Substitutions in an antibody Fv against an ArsR family transcriptional regulator from Thermoprotei

Target sequence: MSVLLTSRGRYKILKVIYDYGEVNISRIARETGLNYSYVRKYLNELKSAGIVNERIFGRAKMYSINYTSSKALLVRDLLKVLDEVES

Starting Fv, numbered sequentially along each chain: VH: EVQLQQSGAELVKPGASVKLSCTASGFTYTLPLIHWVKQRPEKGLEWIGRINLNNDNTKYDPKFQDKATITADTSSNTAYLQLSSLTSEDTAVYYCAGVEAETMQYWGQGTTLTVSS VL: DIQMTQSPASLSASVGETVTITCRASGNIYGYLAWYQQKQGKSPQLLVYNANNLADGVPSRFSGSGSGTQYSLKINSLQPEDFGSYYCQHNSPLSVTFGGGTKLEIK

The two are predicted to dock like this:
Amino acid sequence: MSVLLTSRGRYKILKVIYDYGEVNISRIARETGLNYSYVRKYLNELKSAGIVNERIFGRAKMYSINYTSSKALLVRDLLKVLDEVES
Amino acid sequence: EVQLQQSGAELVKPGASVKLSCTASGFTYTLPLIHWVKQRPEKGLEWIGRINLNNDNTKYDPKFQDKATITADTSSNTAYLQLSSLTSEDTAVYYCAGVEAETMQYWGQGTTLTVSS
Amino acid sequence: DIQMTQSPASLSASVGETVTITCRASGNIYGYLAWYQQKQGKSPQLLVYNANNLADGVPSRFSGSGSGTQYSLKINSLQPEDFGSYYCQHNSPLSVTFGGGTKLEIK
């Protein structure tokens, strides 16, 4: 959980993936305004932790939340609660 | 072969509600998003909203926020569009569209809704 | 929200001609724009995604271009099957906006 709560930047990345359902890294960087290298590093951490899935579509790497992981379900529930508070 | 299959045509009275369905079949993974799109005769395409089939997160165009309710049943890969307090303005063809690579790649055949007294 | 202004609203052309349809966004959309074709009585079909990538099965006479706020769909050497309606779309999971459409008719 420390991976999730250490910065607004990390929250923004997860929020974009949650909202898009499945999204490529370039779009994540653009939507968050974060440095591409930072986004790539965090996505690799999330993938290694089993929180996101990566799949290839053409030349693009697409990222989505891994709903078979208990860690990812906690992320989903947190993002859902935060989404409700912000509306 | 992958496809989105929509429920059949509906003829309903003003003031009633209706629930349209859109089922995804032939996919090897759960589609991330299903969109609903309205098209009135001689009008263009209007986005109603969309749902994430994995987490039930929804977003709506403000024009439809009090008219439409989008839900999903992930176990059957089905999205639903419920329209309430129907008027003649709701007479239209309603499409569902499935997203792949951030784009509406797959479209259902459309469901015709006629609201008539 | 991004608004999409599509022009022209209608267009008459002959088989063999080259036509261009344009779409202007109210703000930078970074190439996240799709083009759809809709033939009368049928569902929309994807032609172009991410501004300039042809969808599978789309003939090479179609091409998309543009960046920032200005985007175009070009159809070279029109064929009889190309007549119908065309829509641009800004691709966002938070808010989707279609252009008003262009009806392409045979002259």
């Amino acid at each position: 959980m420390s991976v999730l709560l250490t910065s607004r930047g990390r929250y923004k990345i997860l929020k974009v993936i949650y909202d898009y359902g499945e999204v490529n890294i370039s779009r994540i960087a653009r939507e968050t305004g974060l440095n591409y290298s930072y986004v790539r590093k965090y996505l690799n951490e999330l993938k290694s932790a089993g929180i996101v899935n990566e799949r290839i579509f053409g030349r693009a790497k697409m990222y989505s939340i891994n709903y078979t992981s208990s860690k990812a379900l906690l992320v989903r529930d947190l993002l859902k609660v935060l989404d409700e508070v912000e509306s | 072969e992958v496809q989105l299959q929509q429920s059949g045509a509906e003829l309903v009275k003003p003031g009633a509600s209706v629930k349209l369905s859109c089922t995804a079949s032939g996919f090897t993974y759960t589609l991330p998003l299903i969109h609903w799109v309205k098209q009135r005769p001689e009008k263009g395409l209007e986005w109603i909203g969309r749902i994430n089939l994995n987490n039930d997160n929804t977003k709506y165009d403000p024009k439809f926020q009090d008219k439409a309710t989008i839900t999903a049943d992930t176990s059957s890969n089905t999205a639903y569009l419920q329209l309430s307090s129907l008027t003649s303005e709701d007479t239209a063809v309603y499409y569902c569209a499935g997203v792949e690579a951030e784009t509406m790649q797959y479209w259902g055949q459309g469901t015709t809704l006629t609201v008539s007294s | 929200d991004i608004q999409m202004t599509q022009s022209p609203a209608s267009l008459s052309a002959s088989v063999g001609e080259t036509v261009t349809i344009t779409c202007r966004a109210s703000g930078n959309i970074y190439g996240y724009l799709a083009w759809y074709q809709q033939k009368q009585g049928k569902s929309p079909q994807l032609l172009v995604y991410n501004a300039n990538n042809l969808a599978d099965g789309v003939p090479s006479r179609f091409s998309g271009s543009g960046s920032g706020t200005q985007y175009s769909l070009k159809i070279n050497s029109l064929q009889p099957e190309d007549f119908g309606s065309y829509y641009c779309q800004h691709n966002s999971p938070l808010s989707v906006t279609f252009g008003g459409g262009t009806k392409l008719e045979i002259k």

All structures and outcomes here come from computer predictions, and real binding may differ.

1. The first round pairs heavy-chain N55R with E100D. Asn55 sits against target Tyr18, Tyr67 and Arg76 and hydrogen bonds to Tyr67, while Glu100 forms a salt bridge with target Arg55 and touches Phe57. Predicted affinity falls sharply, and the starting design remains the parent. The variant has no reliable placement on the target. Arginine may be repelled by Arg76, or aspartate may be too short for the salt bridge.

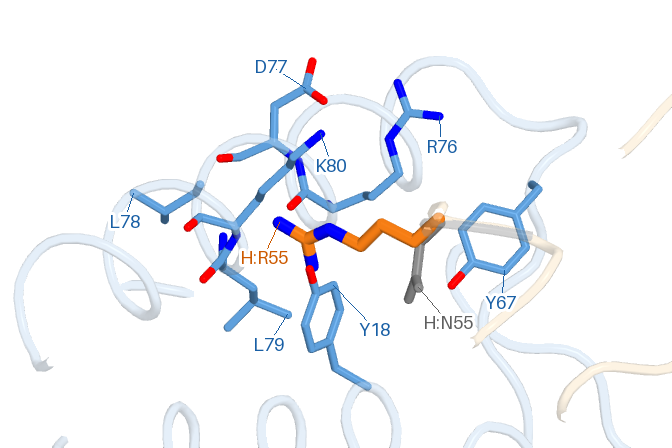
Heavy-chain N55R overlaid on the parent's pose near target Tyr18, Tyr67 and Arg76, with the old side chain gray, the new one orange and target residues blue. Each close-up shows one of several predicted models, with close polar atoms joined by dashes; only those that persist from model to model count as bonds in the text.

2. Heavy-chain N55T replaces the same asparagine on its own. Predicted affinity barely moves, so the parent stays. Threonine still touches target Tyr67 and Arg76 but loses Tyr18 and the hydrogen bond, suggesting that neither is essential at this position.

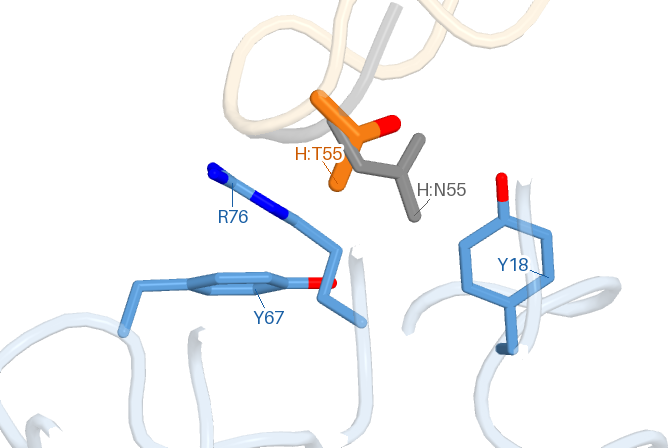
Heavy-chain N55T with target Tyr18, Tyr67 and Arg76.

3. Light-chain P93R changes a CDR-L3 proline resting on target Asp19 and Tyr20. Predicted affinity rises, making this the new parent. Arginine keeps those contacts, adds salt bridges to target Asp19 and Glu31, and hydrogen bonds to Tyr20 through its backbone. Light-chain Leu94 loses touch with Asp19, but a long positive side chain in this acidic patch apparently more than compensates.

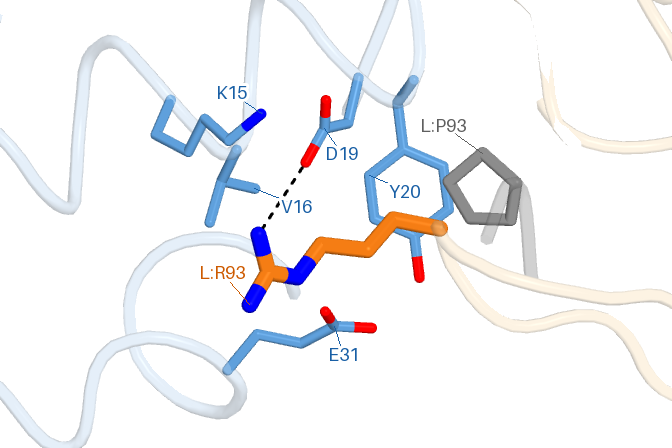
Light-chain P93R with target Asp19, Tyr20 and Glu31.

4. Heavy-chain T30R and N57D come together. Thr30 has no stable target contact, while Asn57 touches target Tyr18 and hydrogen bonds to Asp83. The result is a rise in predicted affinity, and both carry forward. The new arginine makes no lasting contact either, and Asp57 keeps Tyr18 but trades the hydrogen bond for like-charge proximity to target Asp19 and Asp83. Those contacts don't explain the gain. Small shifts elsewhere may help: the heavy-chain Asn55 backbone now bonds to target Lys80, and light-chain Arg93 packs against Glu31.

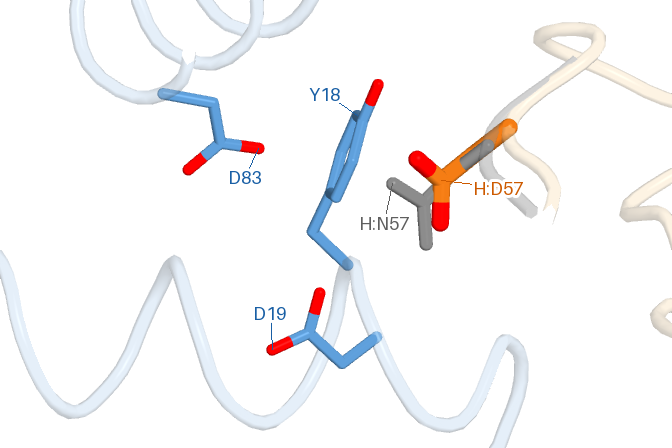
Heavy-chain N57D with target Tyr18, Asp19 and Asp83.

5. This round combines heavy-chain A101P with light-chain R93P. Ala101 lies against target Phe57, and Arg93 touches Val16 and Tyr20 besides its salt bridges to Asp19 and Glu31. Predicted affinity falls steeply, and neither is kept. The Fv docks differently, with Pro101 only grazing target Ser64 and Pro93 over by Phe57 and Met62. Since Pro93 is compatible with the original pose in the starting design, a stiffened CDR-H3 may contribute to the move.

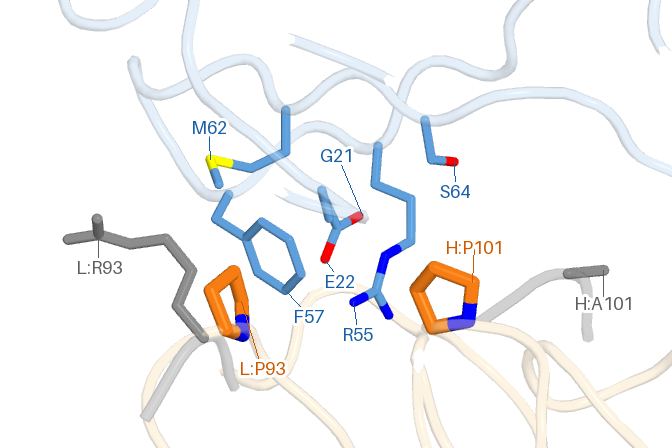
Light-chain R93P and heavy-chain A101P near target Phe57, Met62 and Ser64, with the parent overlaid on the variant's pose.

6. Next are heavy-chain Y29E and L33V. In the parent, Tyr29 hydrogen bonds to target Arg55 and Leu33 packs against Tyr20. Predicted affinity holds about level, and the parent stands. Glu29 has no stable contact, and Val33 just brushes target Tyr20 and Gly21. Heavy-chain Arg30 gains a salt bridge to target Glu22, though near the like-charged Arg55, while heavy-chain Glu102 loses its bridge to target Arg27. Gains and losses may simply cancel.

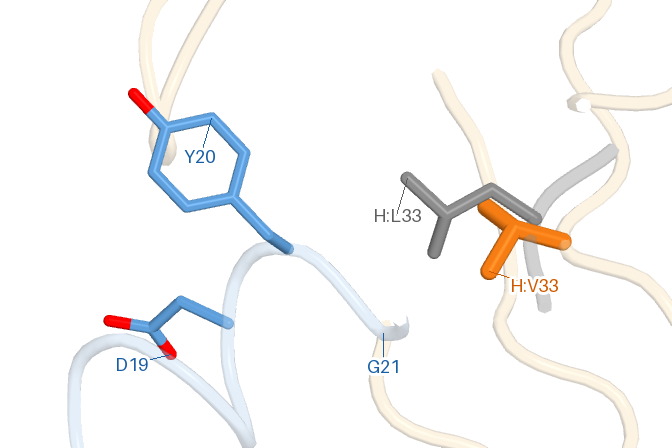
Heavy-chain L33V with target Tyr20 and Gly21.

7. Heavy-chain N55S revisits the asparagine that touches target Tyr18, Tyr67 and Arg76 and bonds to Tyr67 and Lys80. There is no real change in predicted affinity, so it is set aside. Serine gives up Tyr67 but retains Tyr18, Arg76 and the backbone bond to Lys80. As with threonine, a small neutral side chain seems sufficient.

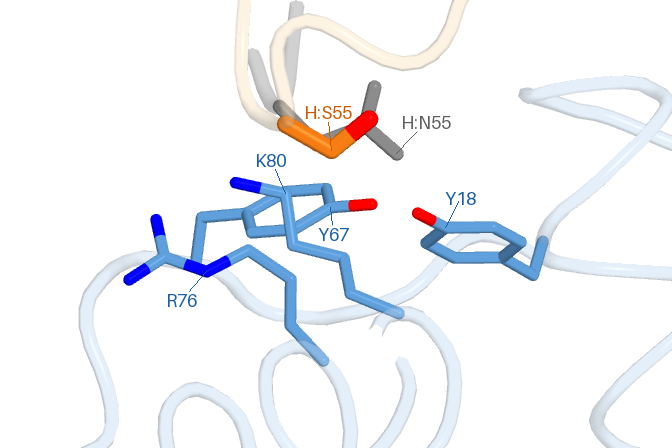
Heavy-chain N55S with target Tyr18, Tyr67, Arg76 and Lys80.

8. Heavy-chain P32G removes a CDR-H1 proline lying against target Gly21 and Glu22. Predicted affinity is about the same, and proline stays. Glycine makes no persistent contact, so this bit of packing probably contributes little.

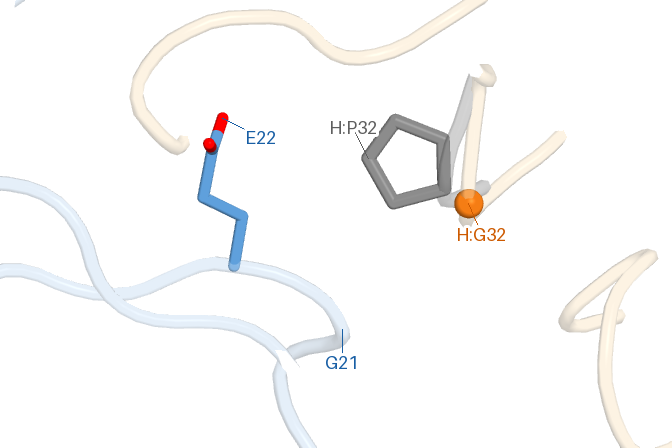
Heavy-chain P32G with target Gly21 and Glu22.

9. Heavy-chain N54F is tried alongside N55S. Asn54 touches target Tyr67, and Asn55 has the contacts given in round 7. Predicted affinity rises, and the pair enters the parent. Phe54 packs against Tyr67 and its backbone bonds to target Arg76. Ser55 now hydrogen bonds to Tyr18 and packs against Lys80 as well, while heavy-chain Asn52 picks up a bond to Tyr67. Because N55S alone is neutral, the gain likely depends on phenylalanine offering Tyr67 an aromatic surface, perhaps with serine making room.

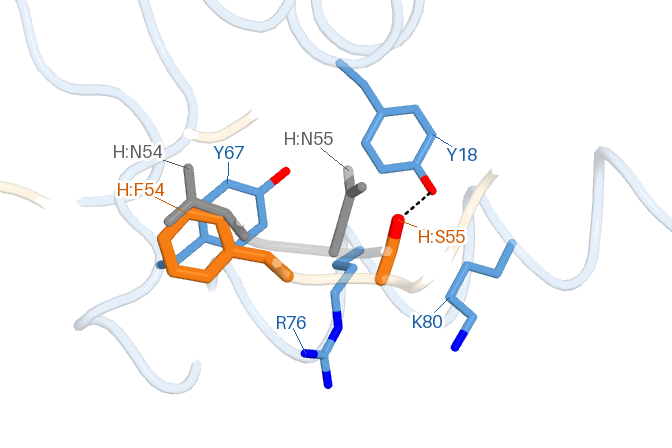
Heavy-chain N54F and N55S with target Tyr18, Tyr67, Arg76 and Lys80.

10. Light-chain Y32D changes a CDR-L1 tyrosine that leans on target Arg27. Predicted affinity stays roughly flat, and the parent is retained. Aspartate still touches Arg27 and forms salt bridges with it and target Arg30. The cost of stripping water from these charges may offset their attraction.

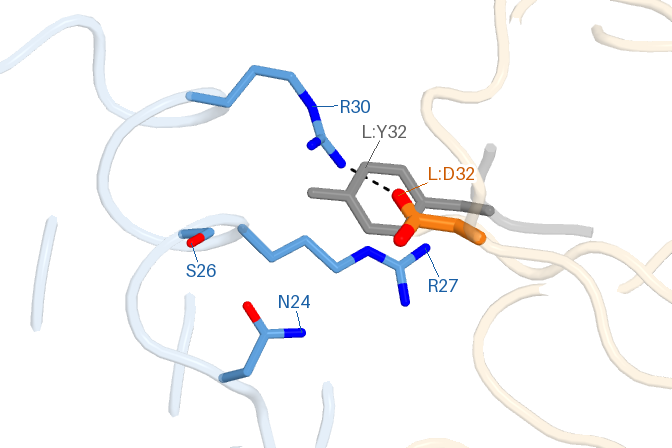
Light-chain Y32D with target Arg27 and Arg30.

11. Heavy-chain S55E is paired with light-chain Y30H. Ser55 bonds to target Tyr18 and Lys80 and touches Arg76, while Tyr30 packs against target Arg30. A large fall in predicted affinity follows, and both are dropped. Glu55 forms salt bridges to Arg76 and Lys80 and bonds to Tyr67, and His30 keeps its packing and adds a hydrogen bond to Arg30. However, heavy-chain positions 55 and 57 both lose Tyr18, and the Phe54 backbone bond to Arg76 disappears. Glutamate may displace CDR-H2, though histidine could share the blame.

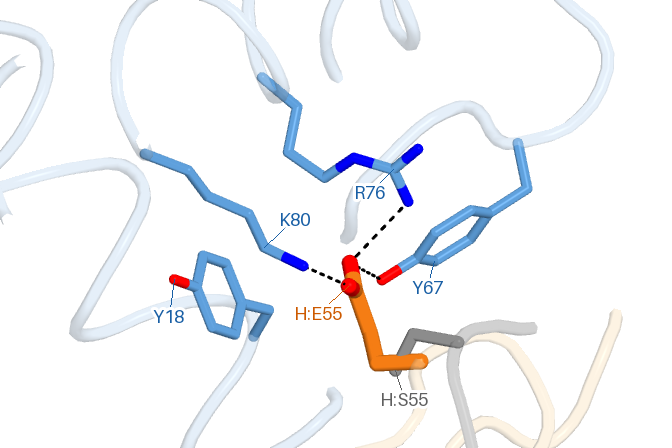
Heavy-chain S55E with target Tyr18, Tyr67, Arg76 and Lys80.

12. The substitutions here are heavy-chain L33K and E102W. Leu33 covers target Tyr20 and Gly21, while Glu102 touches Val23 and Met62 and hydrogen bonds to Asn24's side chain and backbone. Predicted affinity falls a long way, leaving the parent in place. Tryptophan touches Asn24 and Met62 but makes no hydrogen bonds. Lys33 stays on Tyr20 and bonds to the backbone of target Tyr18 and Asp19, while heavy-chain Arg50 loses its own bond to Asp19. Either the lost Asn24 bonds or competition between lysine and Arg50 could be responsible.

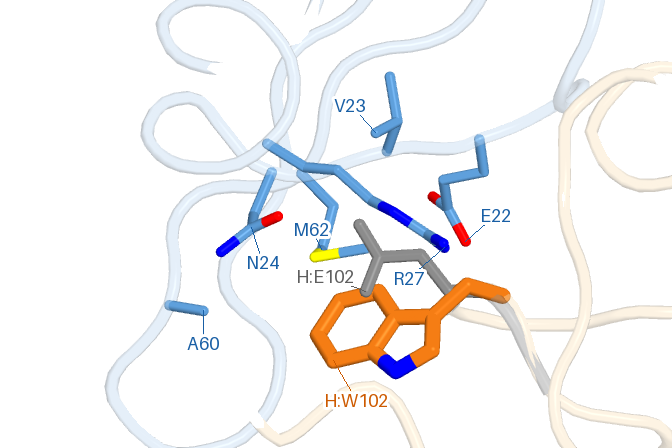
Heavy-chain E102W with target Val23, Asn24 and Met62.

13. Heavy-chain L33G and F54Y alter the leucine on target Tyr20 and Gly21 and the phenylalanine on Tyr67. Predicted affinity falls, so neither is adopted. Glycine has no stable contact. Tyr54 still packs against Tyr67, but its backbone bond to Arg76 is gone, as are the bonds from heavy-chain Asn52 to Tyr67 and Ser55 to Tyr18. Lost hydrophobic packing and a disturbed CDR-H2 are both plausible causes.

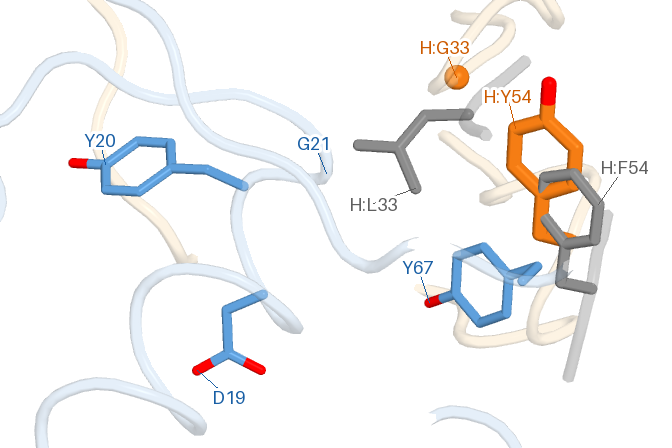
Heavy-chain L33G and F54Y with target Tyr20, Gly21 and Tyr67.

14. Heavy-chain L33N comes with light-chain R93P, replacing that same leucine and the arginine bridging target Asp19 and Glu31. Again predicted affinity falls, and the parent stays. Asn33 swaps packing for hydrogen bonds to the backbone of target Asp19 and Tyr20. Pro93 touches Asp19, Tyr20 and Glu31 but cannot form salt bridges. Round 3 suggests that losing arginine explains at least part of the decline.

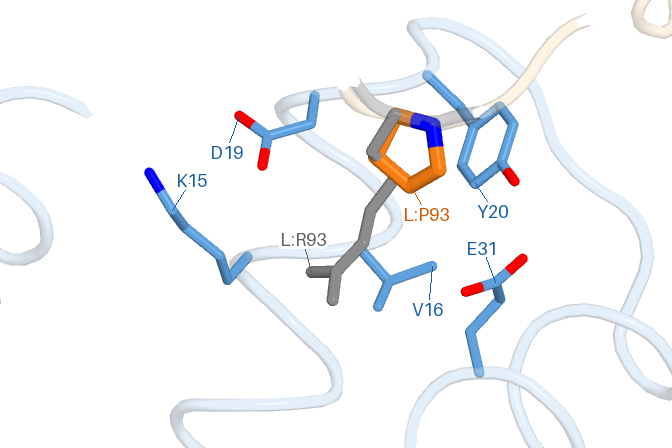
Light-chain R93P with target Asp19, Tyr20 and Glu31.

15. Heavy-chain A101L is combined with light-chain S92M. Ala101 packs against target Phe57 and Met62 and its backbone bonds to Glu22, while Ser92 only skims Tyr20 and Arg27. The pair brings a fall in predicted affinity and is discarded. Leu101 keeps the packing but loses the bond, and Met92 reaches target Arg30 and Glu31. Heavy-chain Lys59 gains a salt bridge to Asp19, but CDR-H2 loses its hydrogen bonds to target Tyr18, Tyr67 and Arg76. The added bulk may tilt the Fv slightly.

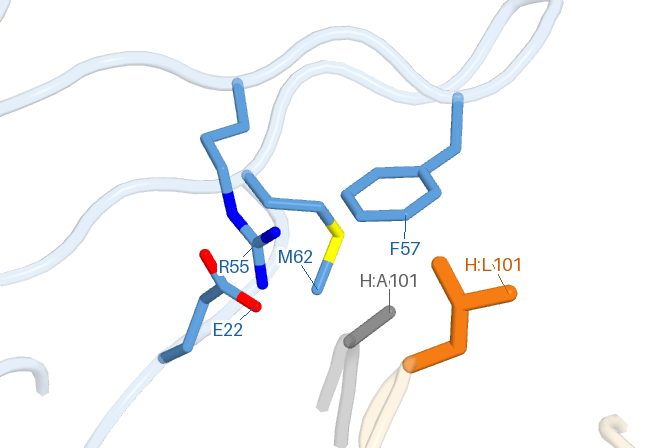
Heavy-chain A101L with target Glu22, Phe57 and Met62.

The best design overall is the one from round 9, carrying heavy-chain T30R, N54F, N55S and N57D with light-chain P93R. Its interface is confidently modelled, and its predicted affinity is far above that of the start.

Final Fv: VH: EVQLQQSGAELVKPGASVKLSCTASGFTYRLPLIHWVKQRPEKGLEWIGRINLFSDDTKYDPKFQDKATITADTSSNTAYLQLSSLTSEDTAVYYCAGVEAETMQYWGQGTTLTVSS VL: DIQMTQSPASLSASVGETVTITCRASGNIYGYLAWYQQKQGKSPQLLVYNANNLADGVPSRFSGSGSGTQYSLKINSLQPEDFGSYYCQHNSRLSVTFGGGTKLEIK

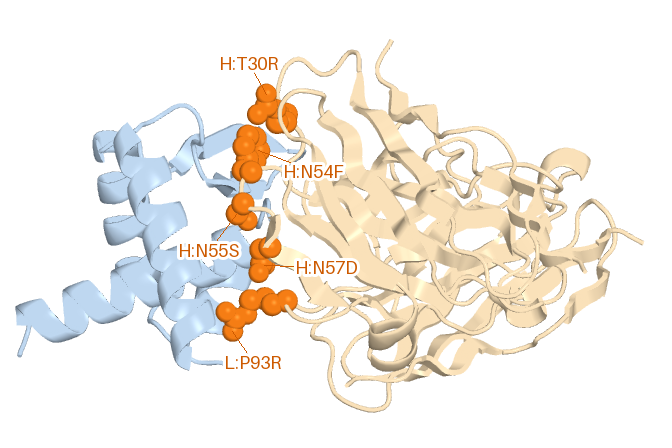
The final complex, with the target pale blue, the Fv pale orange and side chains that differ from the start as orange spheres.

For this target, the predictions favor a long positive side chain at light-chain 93, reaching target Asp19 and Glu31. They also favor phenylalanine at heavy-chain 54 against target Tyr67, beside a small neutral residue at 55 facing Tyr18, Arg76 and Lys80. Heavy-chain Arg30 and Asp57 help as a pair, for unclear reasons.

With less certainty, since these positions only change in pairs, they favor an aliphatic residue at heavy-chain 33 over target Tyr20 and keeping the CDR-H3 run of Glu100 by target Arg55, small Ala101 by Phe57 and Met62, and Glu102 bonding to Asn24. Heavy-chain 32 and light-chain 32 appear more forgiving.

They argue against long charged residues at heavy-chain 55, proline at light-chain 93, and proline or extra bulk at heavy-chain 101 and 102. Added salt bridges alone do not ensure higher predicted affinity, especially when the CDR-H2 hydrogen bonds are lost in exchange.